User: The target is a ribosomal protein/NADH dehydrogenase domain-containing protein from Saccharomycetales.

Target sequence: MIKDLAQALPRHNKLLRQITRLNIIAGTPETAFKFGPELKKLEVVIYSKNILAHGAGLKKFWKLNLPTLKFHNDDVDFVVTRVRPTKREDFDKIPLEVRLHQENGKMQKVDCTNKDNESILREVVEMMNAKLVAEKDIPTLYRYEHQKPVAEAEAEAL

Starting binder sequence: GKMLFEVVKNFTEEGMPVFLKRGDDVYFLEFKDGRYIATYMEDGRLVRREFNEDEFREFLESL

Model: All structures and outcomes here are computed predictions, not laboratory measurements.

User: The binder's Phe19 pairs backbones with target Tyr142 and packs against Tyr142 and Tyr144, while Asn10 and Pro17 only graze the target. Is Asn10→Val/Pro17→Tyr/Phe19→Trp a gain, a loss or neutral for binding?

Model: A large predicted loss, with no reliable bound structure. Two bulkier rings may crowd the strand pairing, but no single replacement can be blamed.

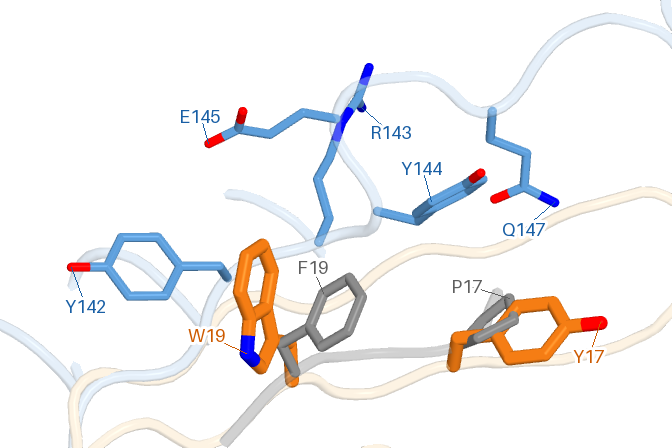
Phe19→Trp and Pro17→Tyr overlaid on the earlier pose near Tyr142 and Tyr144, with old side chains gray, new ones orange and target residues blue. Throughout, dashed lines are the polar contacts of just the one model drawn; the description keeps to bonds found in a majority of the models.

User: What's the likely effect of Phe11→Arg/Leu20→Val/Arg22→Ala? Phe11 touches target Leu15, Leu16, Ile19 and Arg143, Leu20 touches Pro139 and Leu141, and Arg22 forms a salt bridge with Asp137.

Model: Likely a large loss in binding. The candidate has no dependable pose. Charge in a greasy patch and two shortened side chains could all contribute.

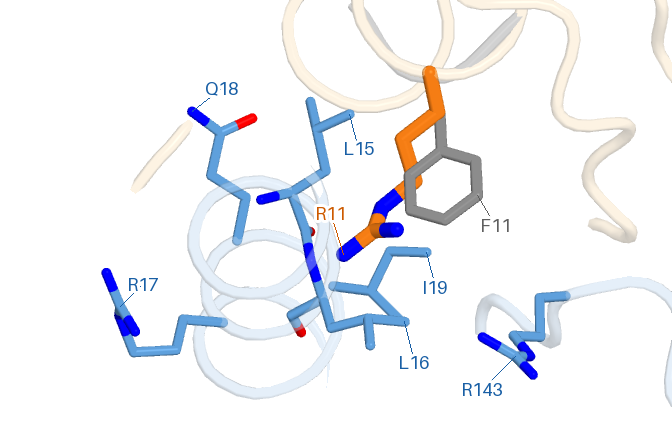
Phe11→Arg overlaid on the earlier pose near target Leu15, Leu16 and Ile19.

User: Leu4, in the binder's first helix, rests on target Leu22 and Leu141. Does Leu4→Lys strengthen the hold?

Model: No, predicted binding gets much weaker, and placement becomes uncertain. Burying a charge between two leucines is probably too costly.

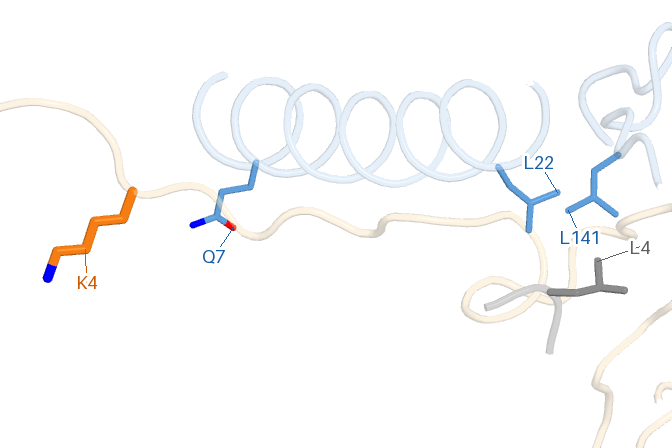
Leu4→Lys overlaid on the earlier pose beside target Leu22 and Leu141.

User: Besides bridging to target Asp137, Arg22 hydrogen-bonds to the Lys136 backbone and packs on Lys136 and Pro139. Evaluate Arg22→Met: better binder, worse or equivalent?

Model: Better, as predicted, so this becomes the parent sequence. Met22 gives up both polar bonds but lies against Lys136, Asp137 and Pro139. Packing along this target loop seems to matter more than charge.

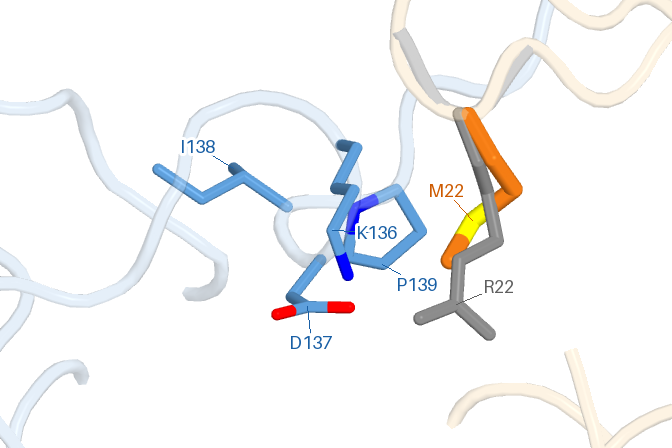
Arg22→Met beside target Lys136, Asp137 and Pro139.

User: Glu14 forms a salt bridge with target Arg11 and touches Leu15. Would you label Glu14→Phe a gain, a loss or neutral?

Model: Neutral in the prediction, so Glu14 stays. The ring meets Arg11, His12 and Leu15, perhaps offsetting the loss of the bridge and of binder Asn10's hydrogen bond to Gln18.

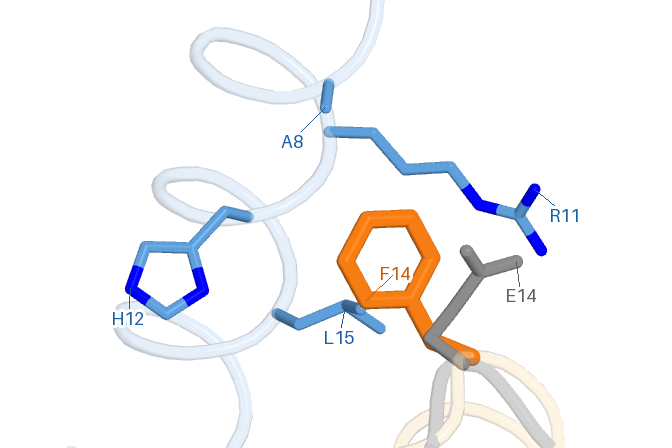
Glu14→Phe near target Arg11, His12 and Leu15.

User: What should I expect from Met3→Phe/Phe11→Met/Lys21→Tyr? Met3 touches target Arg21, Leu22, Ile25 and Phe71, Phe11 covers the Leu15 patch, and Lys21 pairs backbones with Thr140.

Model: Likely a loss in binding. Phe3 misses Phe71 and Met11 misses Leu16, while Tyr21 keeps the pairing. Thinner hydrophobic packing may be responsible.

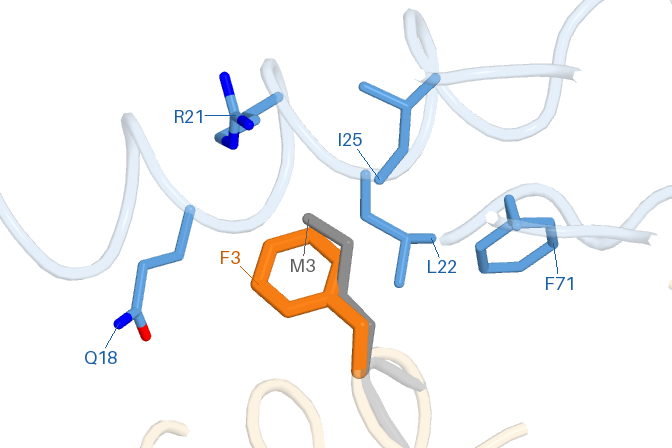
Met3→Phe near target Leu22, Ile25 and Phe71.

User: Met16 touches target His12 and Leu15, while Pro17 and Phe19 pair backbones with Tyr144 and Tyr142, respectively. Does Met16→Ser/Pro17→Ser/Phe19→Tyr tighten binding?

Model: No, modelled binding gets weaker. Both pairings survive, but Ser16 has no lasting contact and Asn10 lets go of target Gln18. Losing methionine's nonpolar reach is one plausible cause.

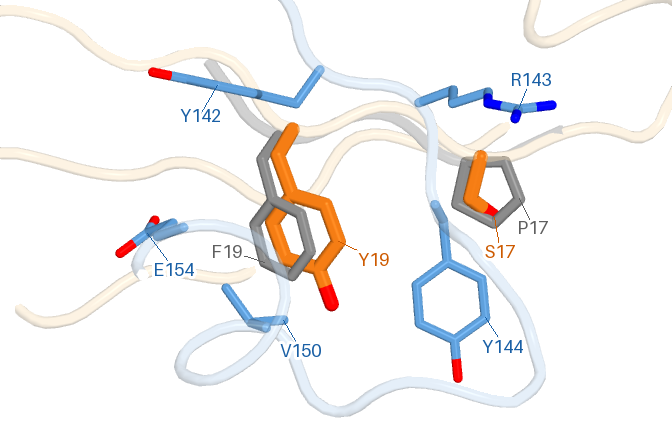
Phe19→Tyr and Pro17→Ser near target Tyr142 and Tyr144.

User: Val7 sits among target Gln18, Ile19, Leu22 and Leu141. Is Val7→Ile better, worse or equivalent?

Model: A worse binder, by prediction. Ile7 keeps those neighbors, but binder Met3, Leu4 and Asn10 lose Phe71, Pro139 and Gln18, respectively. The extra carbon may nudge the helix out of a snug fit.

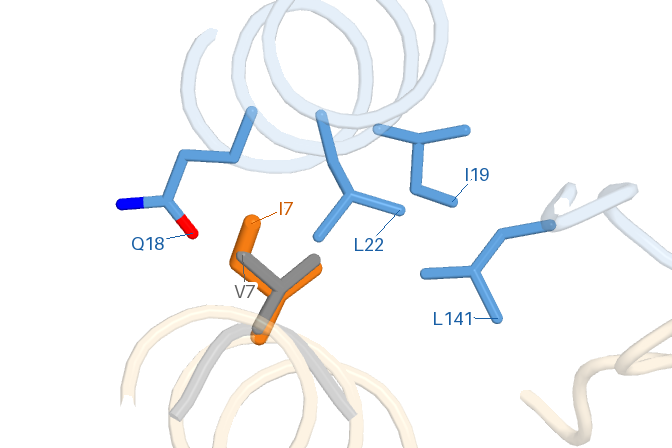
Val7→Ile among target Gln18, Ile19, Leu22 and Leu141.

User: Met3 lies in the patch around target Ile25, Glu14 bridges to Arg11, and Met41 brushes Leu158. Is Met3→Arg/Glu14→Met/Met41→Ala a gain, a loss or neutral?

Model: A large computed loss. Arg3 retains only Leu22 and Phe71, Met14 cannot form the bridge, and Ala41 makes no stable contact. Arginine may suit this mostly oily site poorly, especially near target Arg21, though its effect is not isolated.

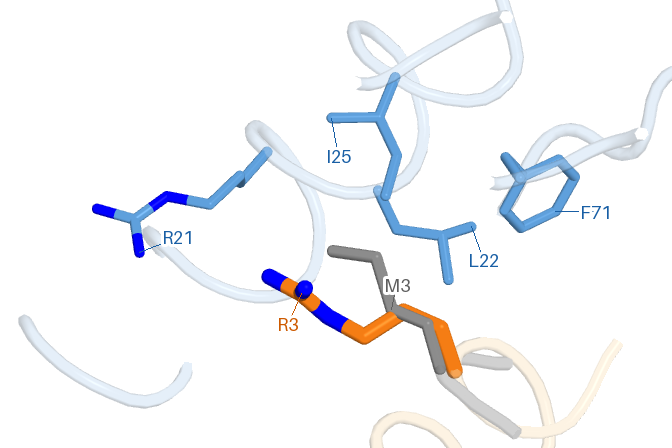
Met3→Arg near target Arg21, Leu22, Ile25 and Phe71.

User: What's the likely effect of Asn10→Ile/Phe11→Trp/Gly23→Tyr? Asn10 hydrogen-bonds to target Gln18, Phe11 sits against Leu15 and Ile19, and Gly23 skims Glu135 and Lys136.

Model: Likely a severe loss, with no trustworthy complex. Isoleucine cannot make that hydrogen bond, tryptophan may be too big, and the binder's loop may need glycine's flexibility.

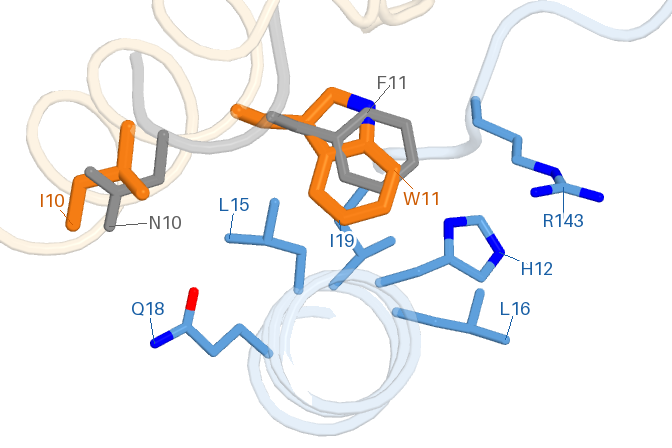
Phe11→Trp and Asn10→Ile near target Leu15, Gln18 and Ile19.

User: Val26, on the binder's second strand, has no persistent target contact. Does Val26→Leu strengthen binding?

Model: No, predicted binding stays roughly where it was, and the parent sequence stands. Leu26 does not engage the target either, which probably explains it.

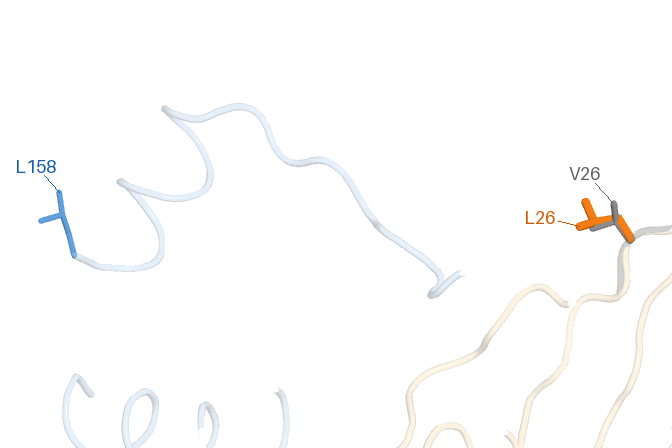
Val26→Leu, shown with target Leu158.

User: Gly1 grazes target Asp74, Leu4 touches Leu22, Pro139 and Leu141, and Glu14 pairs with Arg11. Evaluate Gly1→Ser/Leu4→Met/Glu14→Arg: better, worse or equivalent?

Model: Predicted to be worse. Ser1 reaches Phe71, but Met4 loses Leu141 and binder Val7 loses Ile19. Arg14 replaces the bridge with a like charge near Arg11, so repulsion and looser packing are both possible causes.

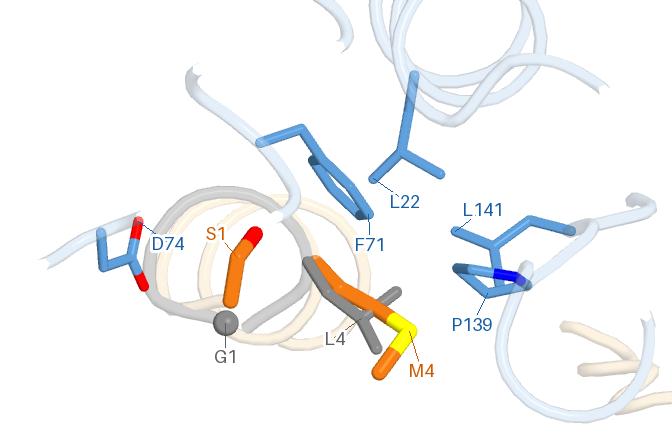
Leu4→Met and Gly1→Ser near target Phe71, Pro139 and Leu141.

User: Gly1 is barely in contact, Val18 just brushes target Ile19, Leu141 and Tyr142, and Phe19 touches Tyr144 and Glu154. How would you label Gly1→Ser/Val18→Leu/Phe19→Tyr?

Model: A predicted gain, and all three enter the parent sequence. Ser1 meets Phe71, Leu18 packs against Ile19 and Leu141, and Tyr19 keeps the backbone pairing with Tyr142, although binder Asn10 and Pro17 lose hydrogen bonds. Leucine may fill a hydrophobic gap, but these candidates cannot separate the three contributions.

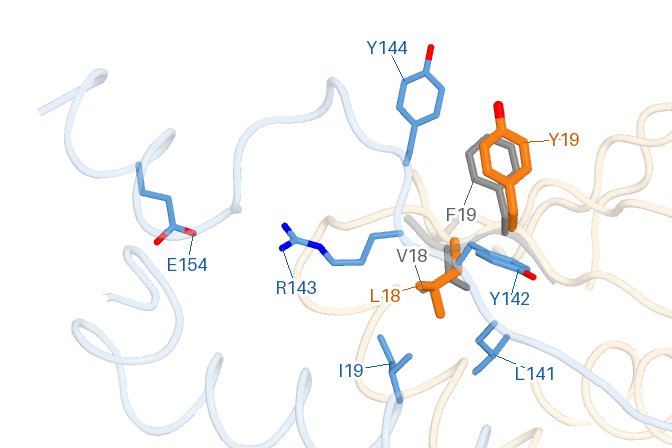
Phe19→Tyr and Val18→Leu near target Ile19, Leu141 and Tyr144.

User: Phe11 still contacts target Leu15, Leu16, Ile19 and Arg143. What's the likely effect of Phe11→Pro?

Model: Likely a large loss in binding, with no convincing pose. Proline lacks the backbone hydrogen a helix needs, so it probably distorts the binder's helix while leaving the patch uncovered.

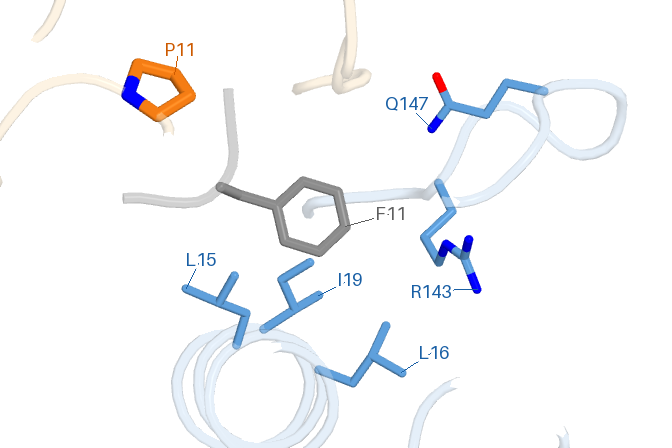
Phe11→Pro overlaid on the earlier pose near target Leu15, Leu16 and Ile19.

User: With the same starting contacts, does Phe11→Ile strengthen the hold?

Model: Yes, it strengthens predicted binding and joins the parent sequence. Ile11 touches just Leu15 and Ile19, while binder Met16 picks up Leu15 and Leu16, and Leu4 trades Leu22 for Phe71. Met3 and Val7 lose Arg21 and Ile19, respectively. A compact, branched side chain may let its neighbors settle better, though the contacts alone do not explain the gain.

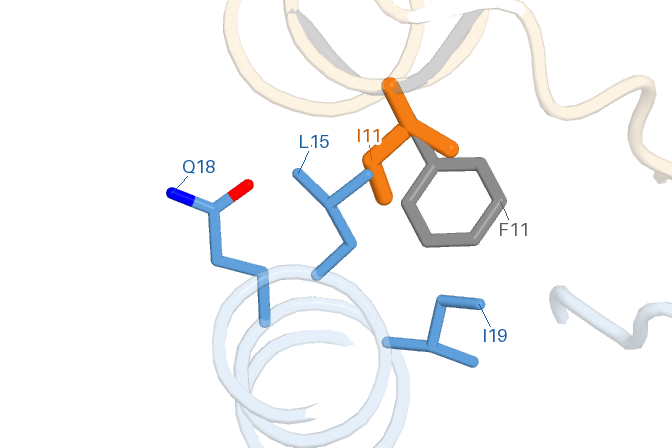
Phe11→Ile near target Leu15, Gln18 and Ile19, with the old binder overlaid on the new pose.

User: Ser1 touches target Phe71, Met16 touches Leu15, Leu16 and Arg143, and Met22 touches Asp137 and Pro139. Is Ser1→Met/Met16→Glu/Met22→Lys better, worse or equivalent?

Model: Worse, according to the prediction. Met1 adds backbone hydrogen bonds and Glu16 forms salt bridges with Arg11 and Arg143, but Glu16 loses Leu16 and Lys22 loses Pro139. The new polar bonds may not repay the lost nonpolar packing.

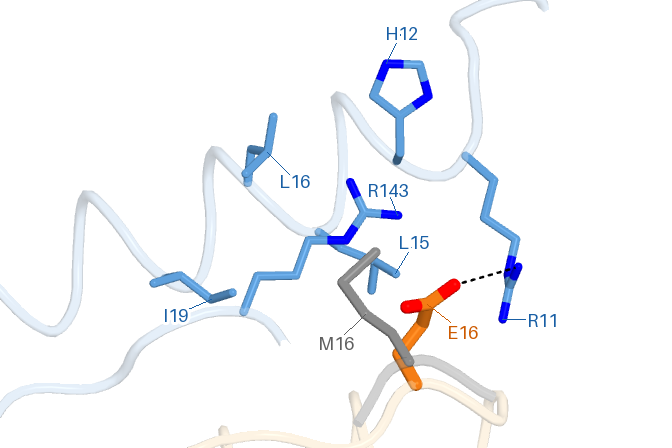
Met16→Glu near target Arg11, Leu15, Leu16 and Arg143.

User: Val7 touches target Gln18 and Leu22, Met16 covers Leu15 and Leu16, and Leu18 spans Ile19 and Leu141. Is Val7→Ile/Met16→Thr/Leu18→Met a gain, a loss or neutral?

Model: A large predicted loss. Ile7 drops Gln18, Thr16 drops Leu16 and Met18 drops Ile19, suggesting a poorer fit along the target's helix. Ile7 is unfavorable even alone, but the others may add to the damage.

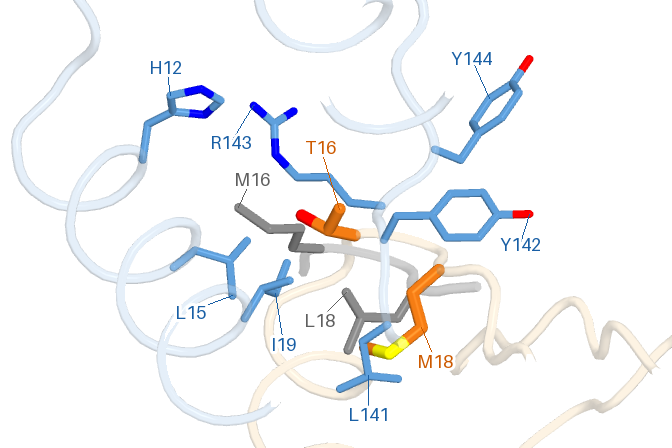
Met16→Thr and Leu18→Met near target Leu15, Ile19 and Leu141.

User: Met22 lies against target Asp137 and Pro139. What's the likely effect of Met22→His?

Model: Likely no real change, so Met22 stays. His22 keeps Pro139, and binder Gly23 gains a backbone hydrogen bond to Lys136, perhaps balancing the lost Asp137 packing and Val7's lost contact with Gln18.

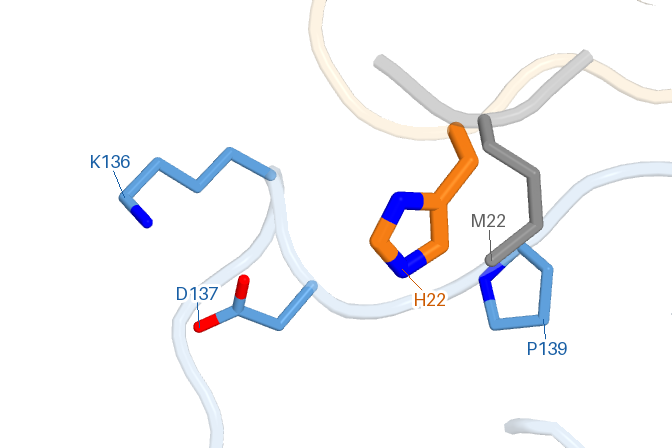
Met22→His beside target Lys136, Asp137 and Pro139.

User: Which design is best overall, and what does this target want?

Model: The best carries Gly1→Ser/Phe11→Ile/Val18→Leu/Phe19→Tyr/Arg22→Met. It is predicted to bind far better than the start, with a confidently modelled interface.

Final binder sequence: SKMLFEVVKNITEEGMPLYLKMGDDVYFLEFKDGRYIATYMEDGRLVRREFNEDEFREFLESL

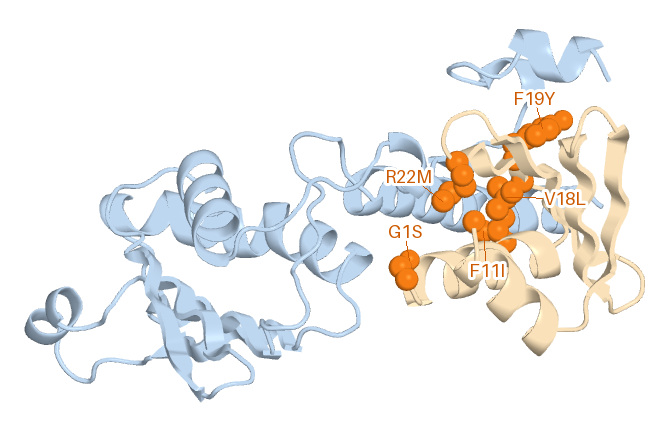
The final complex, with the target pale blue, the binder pale orange and side chains that differ from the start as orange spheres.

The predictions favor a helix and a strand sharing one hydrophobic surface. On the binder's helix, Met3, Leu4, Val7, Val8 and Ile11 cover target Leu15, Ile19, Leu22, Ile25, Phe71 and Leu141. Fit appears to matter more than bulk, with valine preferred over isoleucine at position 7 and isoleucine over phenylalanine at 11. At the edge, Asn10 hydrogen-bonds to Gln18 and Glu14 pairs with Arg11, though phenylalanine at 14 does about as well.

On the binder's strand, Tyr19 and Lys21 pair backbones with target Tyr142 and Thr140, while leucines at 18 and 20 pack on Leu141. Position 22 favors methionine or histidine against Pro139, and loop position 16 seems to suit a long nonpolar side chain reaching Leu15 and Leu16.

The clearest things to avoid are lysine at binder position 4 and proline at 11. Evidence from combined replacements also cautions against arginine at 3 or 11, tryptophan at 11 or 19, and polar residues at 16.